# Mutating a minibinder against a TIGR04076 family protein

The target is a bacterial TIGR04076 family protein, or possibly one domain of it. The site consists of a helix face, neighboring loops and a little strand surface.

Target sequence: MPKVRITVLKTTLHQDLVDEVLKNEELKASFGPCLIFKEGETFVSEEWPSKPEGFCERAWPNIQHEVAMVMHGATVPWIEEPGVTITCCNDGLRPVIFKVERIPDVQVP

Starting binder, 83 residues: SEERKKEFFEKFKKVLEEIAKRVFSEDEIQEILFELLKEAEEVLGLSKENVEFIKKFIELNGNDYKTAKWIFYFFLSKYKEQQ

Computed backbone of the complex, before any changes:
């Protein structure tokens, strides 16, 4: 079965929303981008529905649909490259953006 | 036939619209998706592995628009592979 690579493309922070909705100035000043993921970090999913080691427990339910479908050959009609999709975790103030891509099996003699 | 395939995808598009409008309960959505899978197997000639994958996908996920939409993309991808 093909493997899927998950790449952290962007960490984000919607500072304007943070400033608007958080209760106090101390929280606003300390609230930052995701502390779990780093941009450029990669994970490999070898078996769905198992979560890759080290991947965020909260984000996995958000993106495991994409992982399963990309692993099994689905393509998104509006994306140029087959076997690639873009998705995110559901944190509205600081979403992490992921690339999900199928990688070919490597045969070892 | 190509006409049966076109009719299948038009039917599925209508189902997606109805799910988005919350016309169906979760149990109804699951049953509809299994019926669509059975029809897709016949009309699109899905492999046994593809059928088992979609069954597992339906069973492990919520019976919602996102799940149905990805199944639609999966079937569309398999149809395009035949072209």

The target helix presents polar Gln64, His65 and Glu66 beside Ala68, Met69 and His72, with Trp48 and Trp78 in flanking loops. The binder approaches with helices 3 and 4. All structures and binding outcomes here are computed, with no experiment behind them.

## Trial 1: Y73I

Following Y73I, the complex shows improved predicted binding. The binder's helix 4 tyrosine rests against target Pro77 and Trp78, whereas isoleucine only grazes that loop, and binder Ser77 loses a hydrogen bond to target Thr75. These thinner contacts don't explain the gain. Y73I is kept.

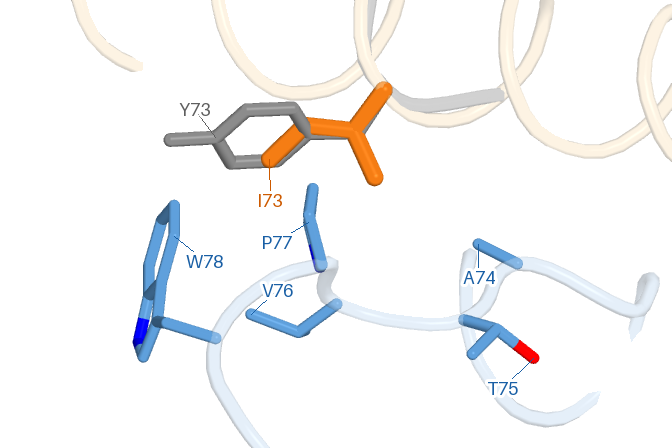
Y73I beside target Ala74 through Trp78, with the old side chain gray, the new one orange and target residues blue. Only one of the repeated predictions is pictured each time, with dashes for its possible hydrogen bonds; some don't hold up in repeat predictions, and the text doesn't count them.

## Trial 2: F74N and S77N

Modeled next are F74N and S77N, which appear to impair binding severely. Binder Phe74 covers target Met69 and His72, and binder Ser77 hydrogen-bonds to the target's Thr75 backbone. The mutant cannot be placed reliably on the target. Losing a hydrophobic ring is a plausible cause, but either mutation could contribute, and both are dropped.

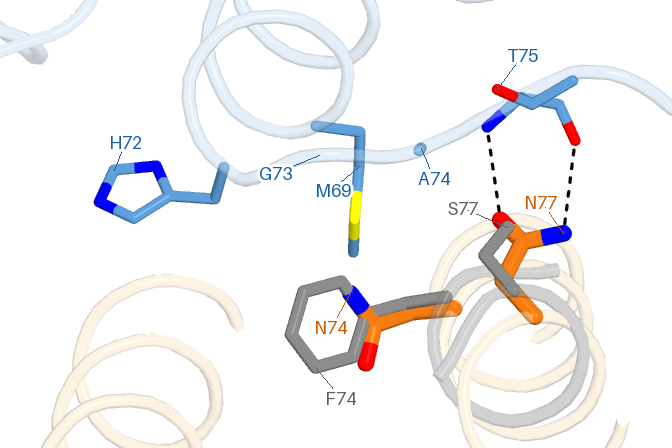
F74N and S77N near target Met69, His72 and Thr75.

## Trial 3: F53V, K66R and E81Q

F53V, K66R and E81Q together are predicted to weaken binding greatly. On binder helix 3, Phe53 spans target Trp48, Ala68, Met69 and His72, while valine reaches only His72. Binder Arg66 preserves lysine's contacts, including the salt bridge to target Glu66, and binder Gln81 adds a hydrogen bond to the target's Gly73 backbone. The lost ring is my suspect, though it isn't tested alone. None is kept.

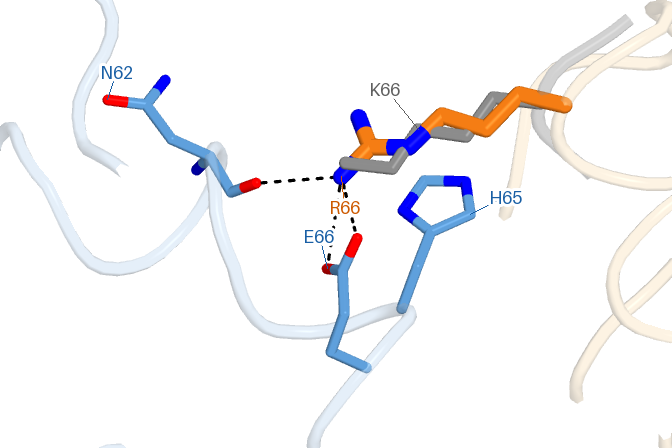
K66R with target Asn62, His65 and Glu66.

## Trial 4: V23E, L60Y and N61F

Placed in the best design so far, V23E, L60Y and N61F shift predicted binding favorably. Binder Tyr60 retains leucine's contact with target Trp48 and Pro49, and also reaches and hydrogen-bonds to Gln64. In the binder's adjoining loop, Phe61 gives up asparagine's hydrogen bonds to target Gln64 and His65, lying against both residues and Trp48 instead. Binder position 23 has no stable target contact either way.

Elsewhere, binder Thr67 gains a hydrogen bond to target His65, while binder Lys78 loses its bond to the target's His72 backbone. Broader aromatic coverage may explain the improvement, but the credit belongs to the group, and all three carry forward.

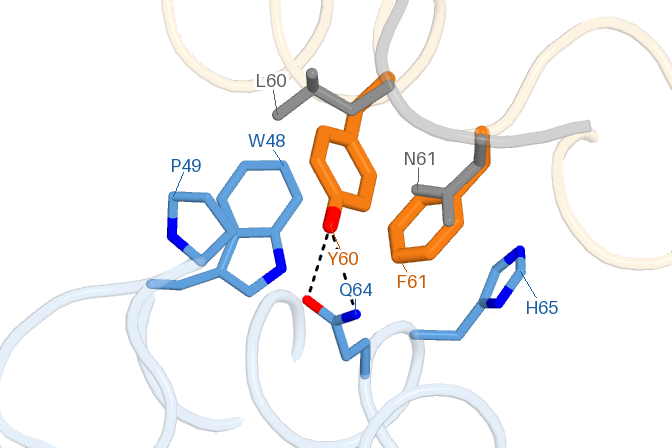
L60Y and N61F with target Trp48, Pro49, Gln64 and His65.

## Trial 5: F61T, K66Y and K80Q

For F61T, K66Y and K80Q, the computed call is weaker binding than the best design so far. Binder Thr61 keeps target His65 but loses Trp48 and Gln64. Binder Tyr66 replaces the salt bridge to target Glu66 with a hydrogen bond, and binder Gln80 loses a marginal contact with target Pro77. Reduced coverage and lost charge pairing could both matter. The set is discarded.

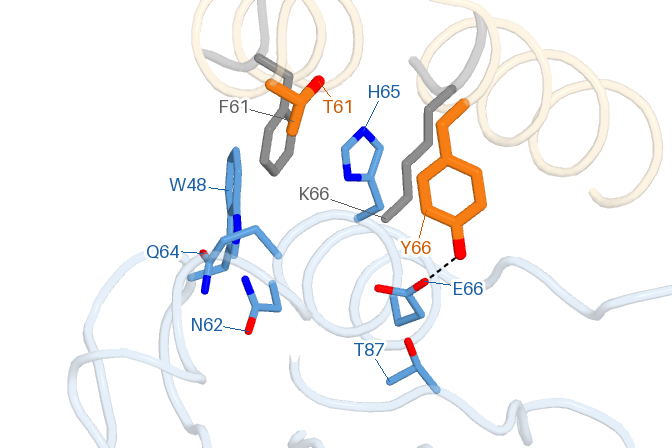
F61T and K66Y near target Trp48, Gln64, His65 and Glu66.

## Trial 6: G45N

After G45N, predicted binding is essentially unchanged. Neither residue at this binder loop position makes lasting contact with the target, which fits a neutral result. Glycine stays.

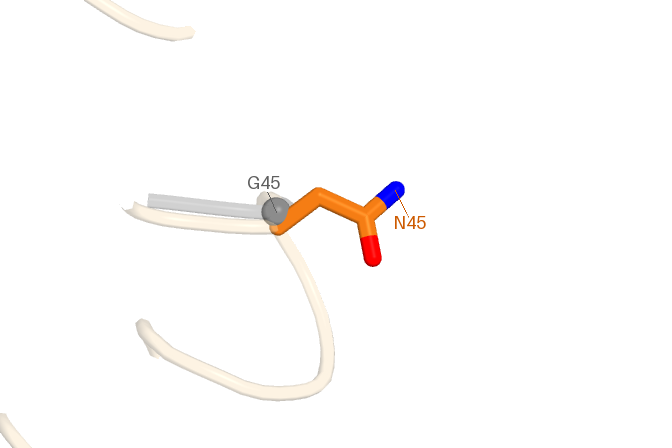
G45N, with no target residue close enough to draw.

## Trial 7: F74Y and S77R

Here the model carries F74Y and S77R, and binding appears much weaker. Binder Tyr74 still covers target Met69 and His72. Binder Arg77, however, only brushes target Gly73 through Thr75, without serine's backbone hydrogen bond. A long side chain may fit poorly against this loop, although the tyrosine hydroxyl could also be costly. Neither is retained.

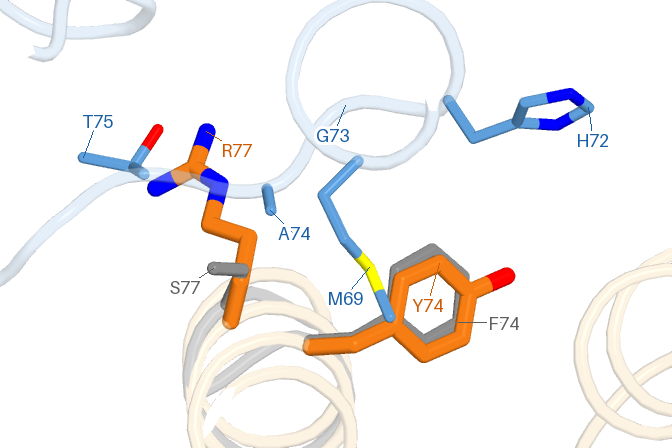
F74Y and S77R beside target Met69 and His72 through Thr75.

## Trial 8: F75Y

F75Y probably makes little difference to modeled binding. This binder position is on helix 4, but neither ring engages the target consistently, so the hydroxyl has no evident partner there. Phenylalanine stays.

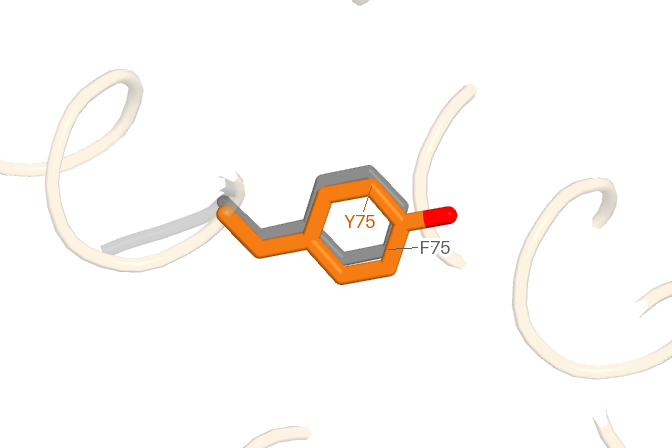
F75Y, with no target residue within drawing range.

## Trial 9: F53Y, F57Y and K66E

Introducing F53Y, F57Y and K66E into the best design so far shifts predicted binding unfavorably. Both binder tyrosines gain hydrogen bonds, Tyr53 to the target's Ala68 backbone and Tyr57 to target His65, while binder Thr67 loses its bond to that histidine. Binder Glu66 now sits near target Glu66, turning a salt bridge into a like-charge pair. That repulsion may outweigh the new bonds. All three are dropped.

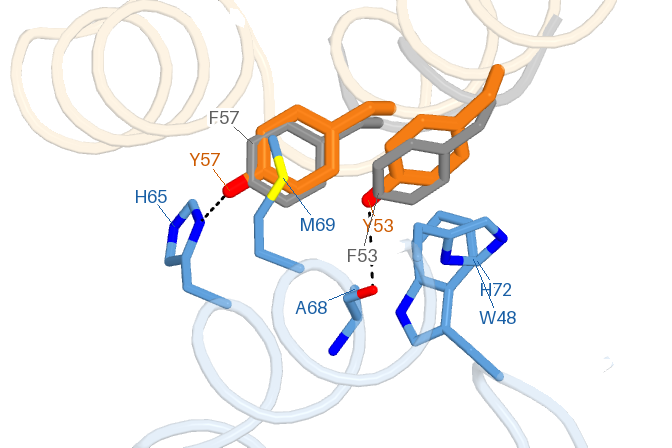
F53Y and F57Y with target Trp48, His65, Ala68, Met69 and His72.

## Trial 10: K69R

For K69R, the prediction is about the same binding as before. Arginine on binder helix 4 lies against target Trp78, where lysine has no persistent contact in this comparison. Cations often pair well with aromatic rings, but no clear benefit follows, so lysine remains.

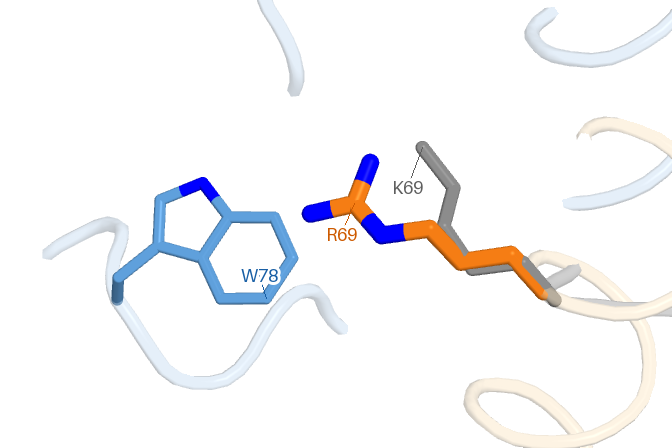
K69R beside target Trp78.

## Trial 11: Y60H

With Y60H, the complex shows roughly unchanged predicted binding. Binder His60 still rests on target Trp48 and Pro49 and hydrogen-bonds to Gln64, though it packs less against the latter. Either polar ring seems able to serve here. Tyrosine stays.

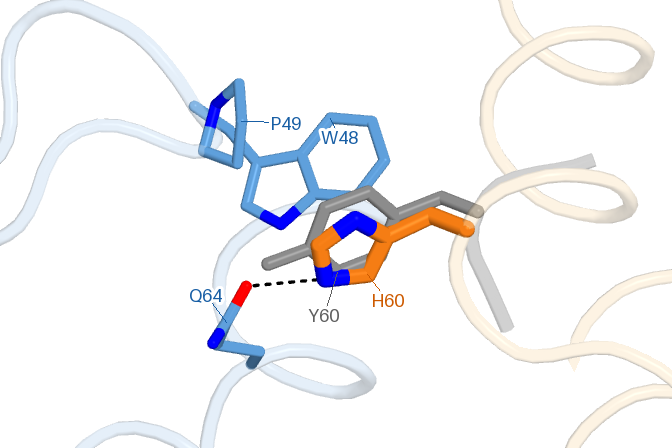
Y60H with target Trp48, Pro49 and Gln64.

## Trial 12: I71V and I73Y

Modeling I71V with I73Y suggests impaired binding. Binder position 71 only skims target Met69 either way, and in this background both residues at binder position 73 contact target Pro77 and Trp78. The contacts offer little explanation, but the result agrees with trial 1's preference for isoleucine at 73. Both isoleucines stay.

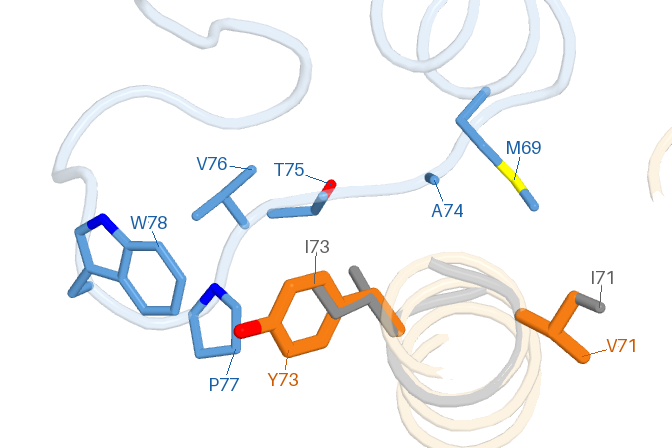
I71V and I73Y near target Met69, Pro77 and Trp78.

## Trial 13: W70Y and S77T

W70Y with S77T is expected to impair binding. Binder Trp70 stretches across target His65, Glu66, Met69, Val76 and Thr85. Tyrosine adds a hydrogen bond to target Glu66 but no longer reaches Val76 or Thr85. Binder Thr77 keeps serine's contacts, which points toward the smaller ring without clearing threonine. Neither is kept.

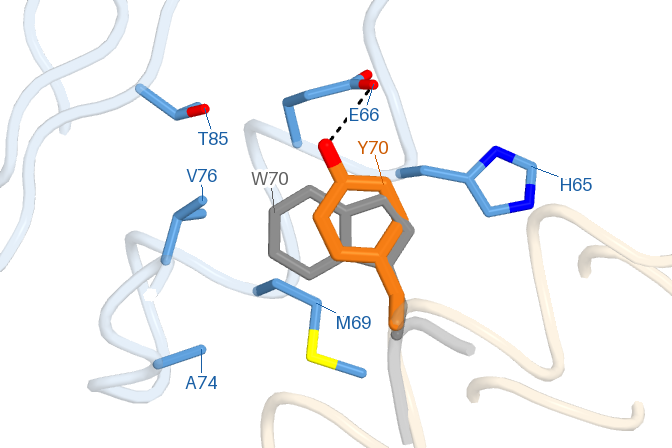
W70Y among target His65, Glu66, Met69, Val76 and Thr85.

## Trial 14: I71F and S77T

Added to the best design so far, I71F and S77T lower predicted binding sharply. Binder Phe71 remains marginal to target Met69, and binder Thr77 preserves the backbone hydrogen bond. Elsewhere, binder Phe53 loses target Trp48 while binder Leu76 gains target Pro77. Such modest changes don't account for so large a drop. Both mutations are rejected.

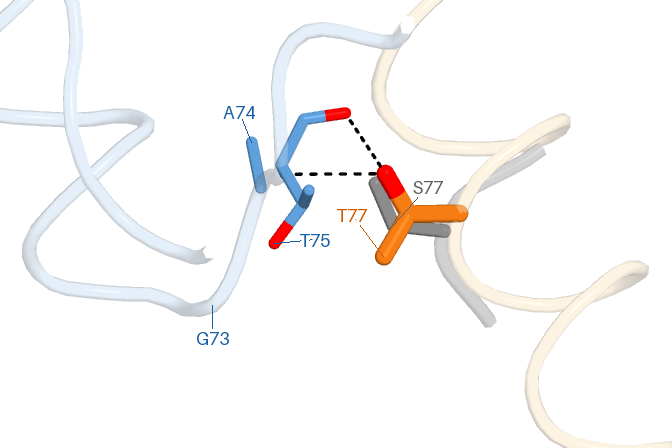
S77T beside target Gly73, Ala74 and Thr75.

## Trial 15: S1G and G62E

For S1G and G62E, the computed call is improved binding over the best design so far. Both are binder loop positions without stable target contacts before or after, so the contacts leave the gain unexplained. Both carry forward.

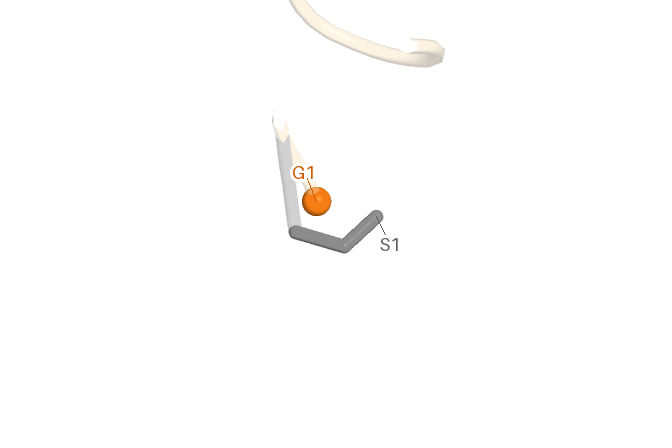
S1G, with no target residue near enough to show.

## Trial 16: F53T and K66Q

Following F53T and K66Q, predicted binding is far weaker. Binder Thr53, like valine earlier, reaches only target His72. Binder Gln66 still touches target His65 but loses the salt bridge to Glu66 and the hydrogen bond to the Asn62 backbone. Binder Tyr60 also lets go of target Gln64. Lost bulk and lost charge may both contribute, and neither mutation is kept.

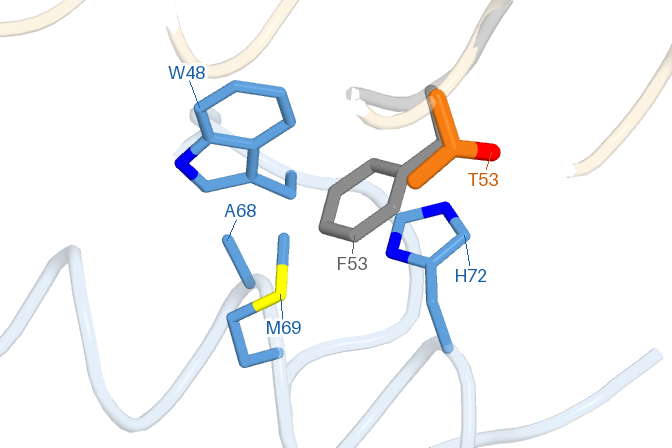
F53T with target Trp48, Ala68, Met69 and His72.

## The resulting design

The overall best comes from trial 15 and carries S1G, V23E, L60Y, N61F, G62E and Y73I. Its predicted binding is far better than the starting binder's, and its interface is modeled with confidence.

Final sequence: GEERKKEFFEKFKKVLEEIAKREFSEDEIQEILFELLKEAEEVLGLSKENVEFIKKFIEYFENDYKTAKWIFIFFLSKYKEQQ

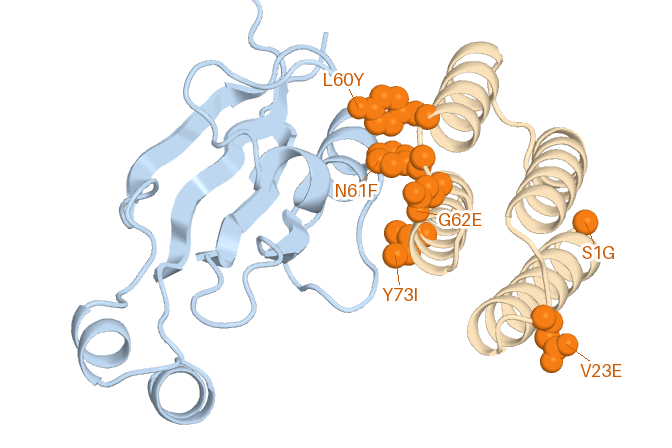
The final complex, with the target pale blue, the binder pale orange and side chains that differ from the start as orange spheres.

## What this target wants

The predictions favor an aromatic core of binder Phe53, Phe57, Trp70 and Phe74 around target Met69. Near target Trp48 and Gln64, they favor binder Phe61 alongside a hydrogen-bonding ring, tyrosine or histidine, at 60. Beside target Trp78, isoleucine is preferred to tyrosine at binder position 73.

The favored polar contacts are binder Lys66 with target Glu66, binder Thr67 with target His65, and the binder's small Ser77 with the target's Thr75 backbone.

The predictions argue against shrinking binder residues 53, 61 or 70, removing the positive charge at 66, or replacing Ile71, Phe74 or Ser77. Those warnings come from combined mutations, so individual blame is uncertain. Be wary, too, of trading packing or charge pairing for an extra hydrogen bond, since several variants that do so fare worse in the models.